An asparagine, just past a run of glycines at the start of a helix, stands out in a largely hydrophobic site on 2-octaprenyl-6-methoxyphenyl hydroxylase from Enterobacterales. A 68-residue minibinder meets this site by pairing one strand with the target's first strand and laying a helix against the target's helices. Every structure and outcome here is computed, and none is measured.

Target sequence: MSVIIVGGGMNGATLALAISHLTRGQLPVHLVEAVAPHTTNHPGFDSRAIALAQGTCQQLSRIGIWQAIAECATAIKTVHVSDRGHAGFVTLDAHDYRIDALGQVVELHDVGLRLFRLLQDAPGVTLHCPARVANVEPQ

Starting binder: DRDRIFQFLLVFEDGFMHIYRREVRRRELRNLRRPRDRRGWEHRRFRLDDDFLRNFFIMLDFVRSFIN

Predicted complex (target, then binder):
């Protein structure tokens, strides 16, 4: 059995790393990305910031990914939720749930750089970048 | 047949994770190409959304079906 993953940004990279970790590199994975690694203009790893819920961070930690990302993450301790055009606020606090943080904020560019470093060292993973599907027509 | 194994091709496109599966010979695994001809490929797709945690569990459940 083998797996080929084409693109996907954070989703594709995380999937390749998850397969590598869970199978101890025994299942060959080929990740194909059209945009070169280390580029800041990757369409799936742009300058946007995203919030990862604490449960997501825990799952990434279990598969060995989070440790590489954590140094560029900012913990979310409190969330103020309000409706636009309404006067109501809801406050969520990590302490009330007996957890260290509600989640983590990361920039997708920083995540992309760290995921690509992990991919280069991941057992059973081959990164093909830049790469494309070629069409071959018989005569 | 021990010389024939499944190959999975996962394509992230248009907000979906497309999954293509075919049975191949081991020697054919060295070719990294998209399917040119869809004959012999089974196809499924899963819509992904902006919730990375939900997407991650969908992907992880799929991976665990390989291991088992």
């Amino acid at each position: 059995m083998s797996v080929i993953i084409v693109g996907g940004g954070m989703n594709g990279a995380t999937l390749a790393l998850a397969i590598s970790h869970l199978t101890r590199g025994q299942l060959p994975v080929h990740l194909v990305e059209a945009v070169a690694p280390h580029t800041t203009n990757h369409p799936g790893f742009d300058s946007r910031a995203i919030a990862l819920a604490q449960g997501t961070c825990q799952q990434l930690s279990r598969i060995g990914i989070w440790q590489a990302i954590a140094e560029c993450a900012t913990a979310i301790k409190t969330v103020h939720v309000s409706d636009r055009g309404h006067a109501g606020f809801v406050t969520l606090d990590a302490h009330d749930y007996r957890i260290d943080a509600l989640g983590q904020v990361v920039e997708l560019h920083d995540v992309g750089l760290r995921l690509f470093r992990l991919l280069q060292d991941a057992p059973g993973v081959t990164l093909h970048c830049p790469a494309r599907v070629a069409n071959v027509e018989p005569q | 047949d021990r010389d024939r194994i499944f190959q999975f091709l996962l394509v992230f496109e248009d907000g979906f994770m497309h999954i293509y599966r075919r049975e191949v010979r081991r020697r054919e695994l060295r070719n990294l190409r998209r399917p040119r001809d869809r004959r012999g490929w089974e196809h499924r797709r899963f819509r992904l959304d902006d919730d990375f945690l939900r997407n991650f569990f969908i992907m992880l459940d799929f991976v665990r079906s390989f291991i088992n």

Each candidate makes its swaps in the running best, which begins as the starting binder.

## Candidate 1

Q: What happens with F12→Y/I67→W, one swap in the binder's strand and one in its helix?

A: Predicted affinity falls. F12 lies against target I5, G7, G8, N11 and G12, while I67 meets target L22 and T23. The larger replacements may crowd these surfaces, but the candidate cannot be placed reliably, and neither swap can be singled out.

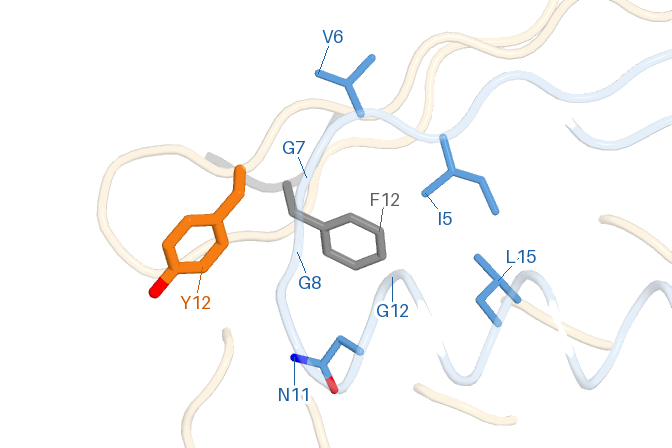
F12→Y overlaid on the earlier pose, with the old side chain gray, the new one orange, and target residues including G7, G8 and N11 blue. Dashes in these pictures mark polar contacts in a single prediction; a bond that most other predictions lack is treated as absent in the text.

## Candidate 2

Q: How does the strand swap L10→V fare?

A: It is predicted to bind far more tightly and becomes the running best. Valine keeps the backbone hydrogen bonds to target I4 and V6 and the contact with I5, and adds target L15. Its branched shape favors strands and may let the binder's helix settle better: F52, M59 and F62 gain contacts, although I5, Q7 and L29 lose some.

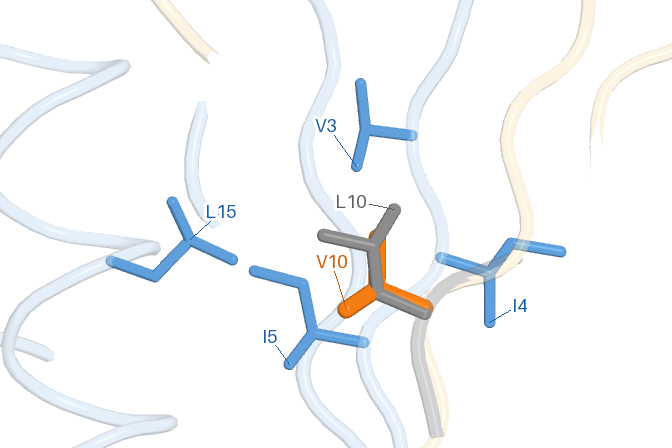
L10→V beside target V3, I4, I5 and L15.

## Candidate 3

Q: What about V11→L next door?

A: This one is inferior by the score. Either side chain touches target V6, so the local contacts explain little. Leucine's lower preference for strands may matter.

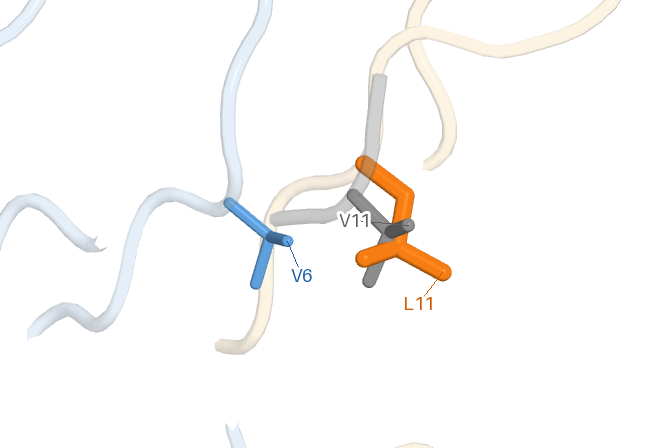
V11→L with target V6.

## Candidate 4

Q: Where does the strand pair Q7→H/V10→L land?

A: Predicted affinity falls sharply, and no dependable pose emerges. Q7 only grazes target S2, whereas V10 nestles against target I5 and L15. Candidate 2 makes the returning leucine the likely cause, though histidine may contribute.

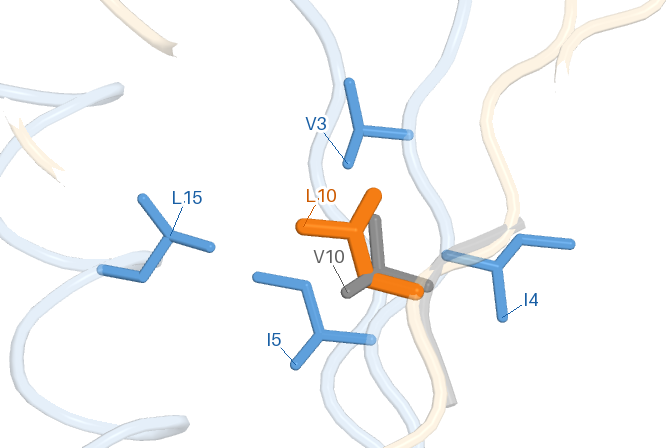
V10→L among target V3, I4, I5 and L15.

## Candidate 5

Q: What does M59→L do in the binder's helix?

A: It is expected to reduce affinity greatly. Methionine spans target N11, T14 and L15, while leucine reaches only L15. A flexible, unbranched chain seems to fit this surface better.

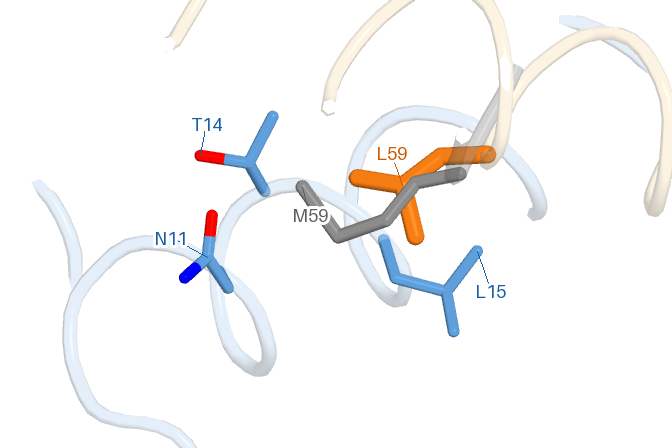
M59→L facing target N11, T14 and L15.

## Candidate 6

Q: How does the strand respond to F12→W?

A: The candidate is predicted to bind much more weakly, and its placement is uncertain. Target G7, G8 and G12 lack side chains, letting phenylalanine lie close to the backbone. Tryptophan probably outgrows that space, as tyrosine may in candidate 1.

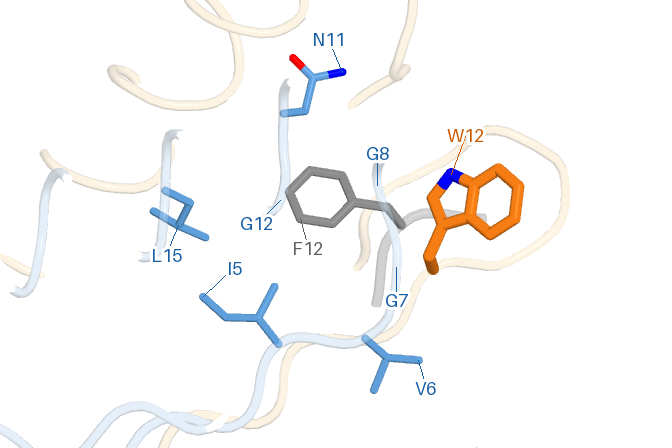
F12→W overlaid on the earlier pose, near target G7, G8, N11 and G12.

## Candidate 7

Q: What follows from F6→E, early in the strand?

A: Predicted affinity rises, and E6 joins the running best. Both residues touch target M1 and form a backbone hydrogen bond with target S2, so the contacts offer no explanation. Perhaps a charged group suits a partly exposed position.

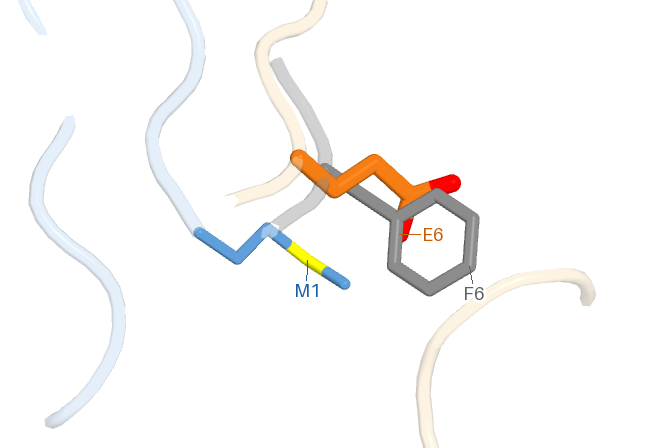
F6→E next to target M1.

## Candidate 8

Q: And the nearby strand swaps I5→V/F8→S?

A: The pair is inferior by the score. Binder position 5 hardly reaches target M1 either way. Serine retains the backbone bonds to target S2 and I4 but gives up the ring's packing against M1 and V3, a plausible cause that this pair does not isolate.

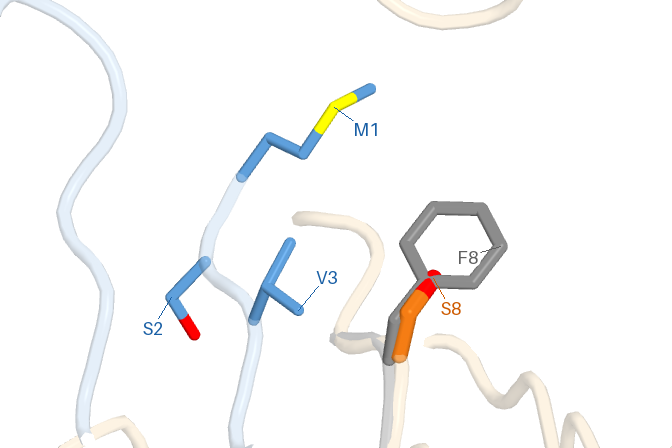
F8→S alongside target M1, S2 and V3.

## Candidate 9

Q: What is the effect of P35→F in the binder's loop?

A: Predicted affinity is about the same, and the running best keeps proline. Phenylalanine reaches target I4 where proline has no lasting contact, but the added packing brings no evident benefit.

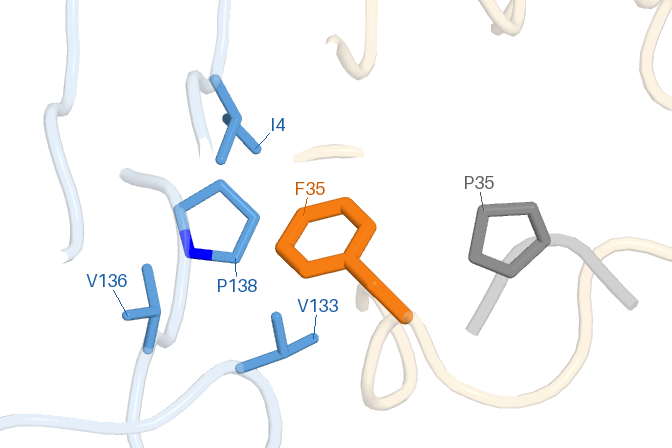
P35→F near target I4, V133, V136 and P138, with the old binder overlaid on the new pose.

## Candidate 10

Q: Back on the strand, how does F8→W compare?

A: It is expected to reduce affinity. Tryptophan preserves the packing against target M1 and V3 and the backbone bonds, so the contacts leave the drop unexplained.

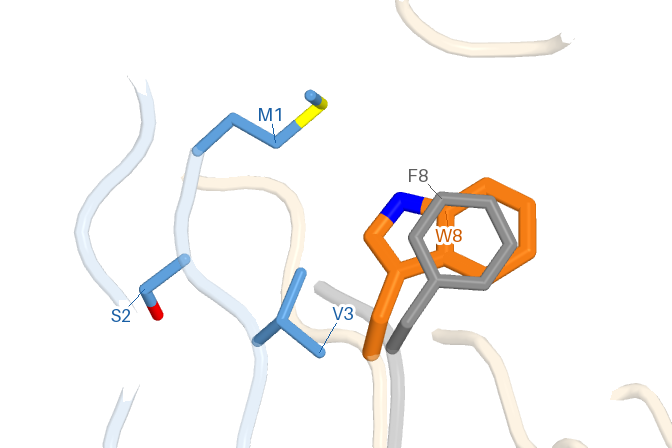
F8→W beside target M1, S2 and V3.

## Candidate 11

Q: What comes of the helix swap F56→A?

A: Predicted affinity falls. The ring rests against target T14, Q59, L60 and I63, whereas alanine merely brushes target L15 and A18. The binder shifts and its F12 loses the backbone bond to target V6, suggesting that F56 helps hold the whole interface in position.

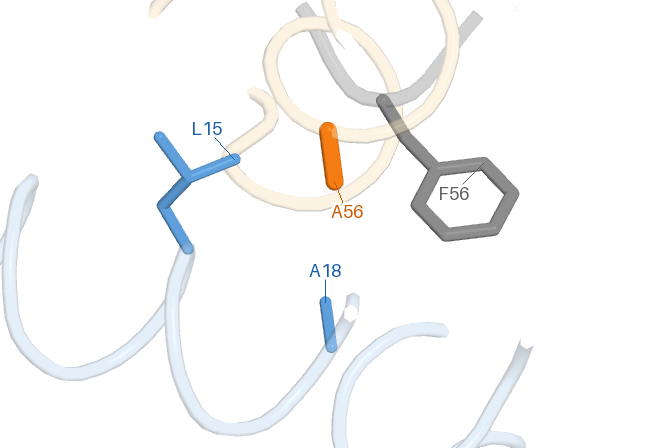
F56→A near target L15 and A18, with the old binder overlaid on the new pose.

## Candidate 12

Q: How does M59→L do with E6 now in the binder?

A: It is predicted to bind more weakly. This time leucine reaches target N11, T14 and L15, just as methionine does, while binder F57 loses target Q59. The two leucine results together suggest that shape matters beyond simple reach.

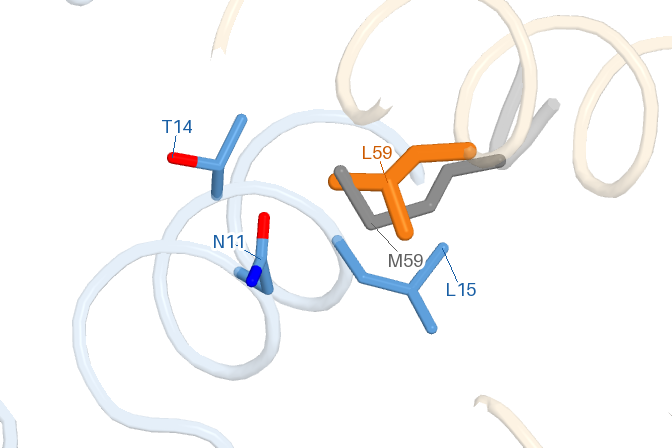
M59→L against target N11, T14 and L15.

## Candidate 13

Q: What if F57→D puts a charge on the helix?

A: Predicted affinity holds roughly steady, and the swap is not carried forward. Phenylalanine leans on target Q59 and aspartate scarcely does, so that contact appears dispensable.

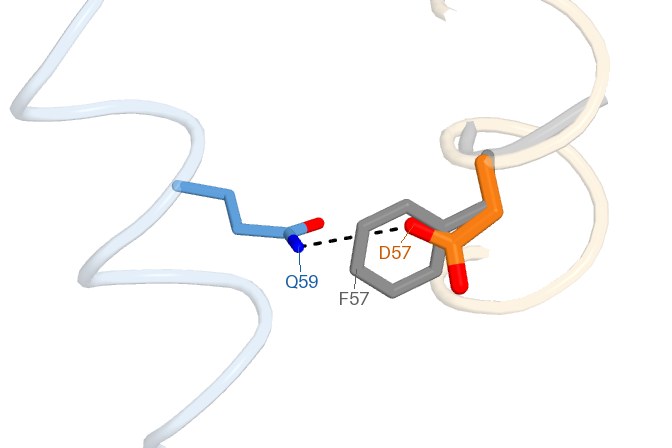
F57→D with target Q59.

## Candidate 14

Q: How do the loop and helix swaps L48→A/F57→A fare together?

A: They are far inferior by the score. L48's light touch on target N11 and F57's contact with target Q59 both vanish, though binder D50 gains a salt bridge to target R48. Since position 57 tolerates aspartate, losing L48 may be the larger problem, but its slight contact hardly explains the drop.

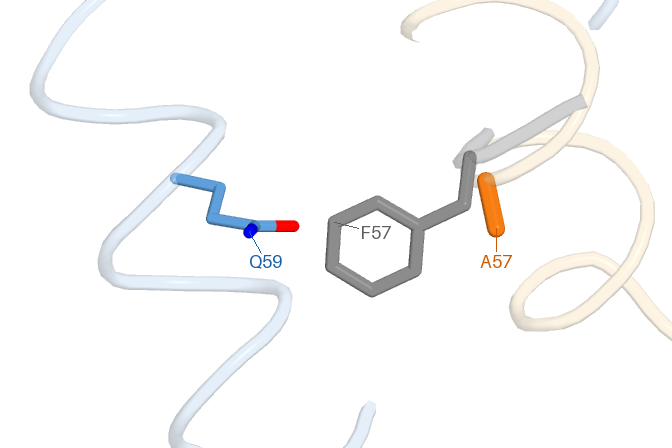
F57→A beside target Q59.

## Candidate 15

Q: What does Q7→V/L53→G bring to the strand and helix?

A: The pair is expected to enhance affinity and becomes the running best. V7 only skims target S2 and I4, and glycine gives up most of leucine's contact with target T56, so direct packing does not explain the gain. Valine's strand preference may help, but neither swap is tested alone.

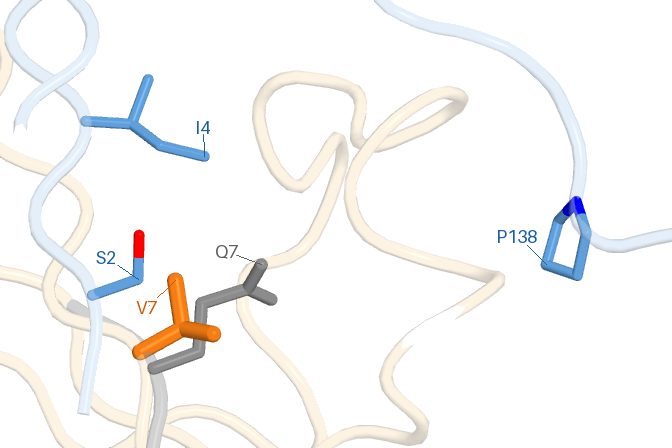
Q7→V near target S2, I4 and P138.

## Candidate 16

Q: What happens when the helix carries M59→R?

A: Predicted affinity falls steeply. Arginine forms a hydrogen bond with target N11 but loses T14, and binder F12 loses its backbone bond to target V6. Fitting a long, charged group here probably costs more than the new bond returns.

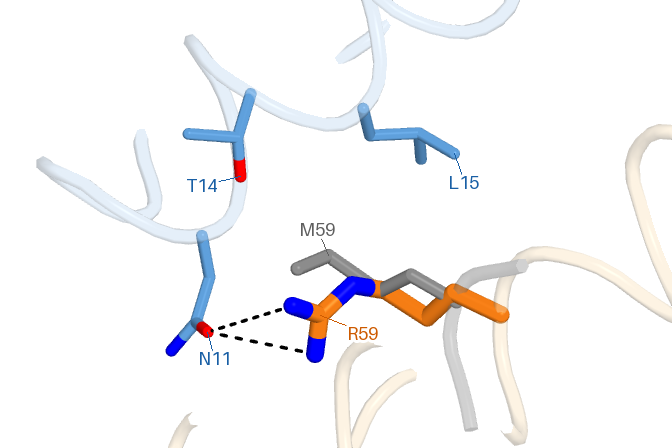
M59→R among target N11, T14 and L15.

## Candidate 17

Q: How does P35→F/F66→L, in the loop and near the helix's end, turn out?

A: It is predicted to bind more tightly, and both swaps are kept. F35 adds packing against target I4, and binder L32 gains target H30. L66 retains target M1 and L27 but lets go of I19. P35→F alone is neutral in an earlier background, so the gain may come from L66 or from the combination.

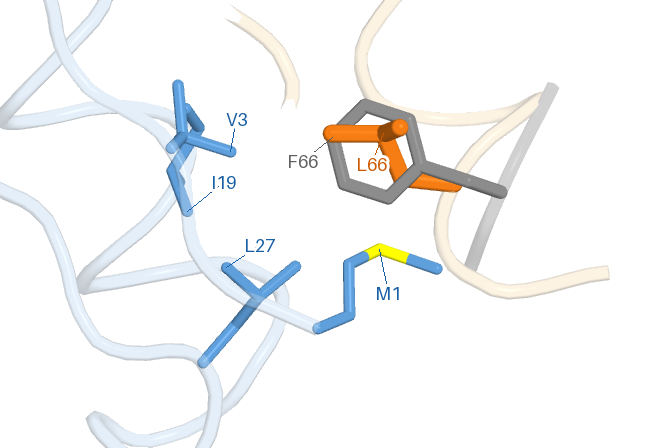
F66→L with target M1, V3, I19 and L27.

## What this target wants

Candidate 17 is the overall best. It carries F6→E/Q7→V/L10→V/P35→F/L53→G/F66→L, has a confidently modelled interface, and is predicted to bind far more tightly than the start.

Final binder: DRDRIEVFLVVFEDGFMHIYRREVRRRELRNLRRFRDRRGWEHRRFRLDDDFGRNFFIMLDFVRSLIN

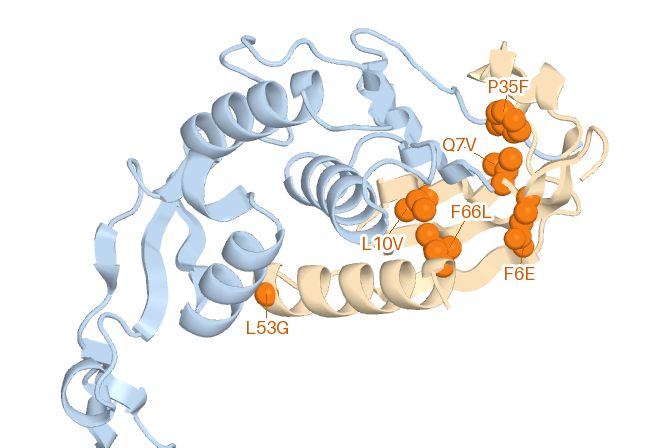
The final complex, with the target pale blue, the binder pale orange and side chains that differ from the start as orange spheres.

The predictions favor a binder strand whose positions 6, 8, 10 and 12 form backbone hydrogen bonds with target S2, I4 and V6. Along that strand, they prefer glutamate to phenylalanine at 6, valine to leucine at 10 and 11, and phenylalanine at 8 and 12. On the binder's helix, they favor a ring at 56 and methionine at 59, beside target N11, T14 and L15. Binder F52 also packs broadly, though it is never varied.

The swaps to avoid, by these predictions, are larger rings at binder positions 8 and 12, alanine at 56, and leucine or arginine at 59, along with the pairs I5→V/F8→S and L48→A/F57→A. Even beside the target's polar N11, a well-fitted hydrophobic side chain is favored over a charged one that offers a hydrogen bond.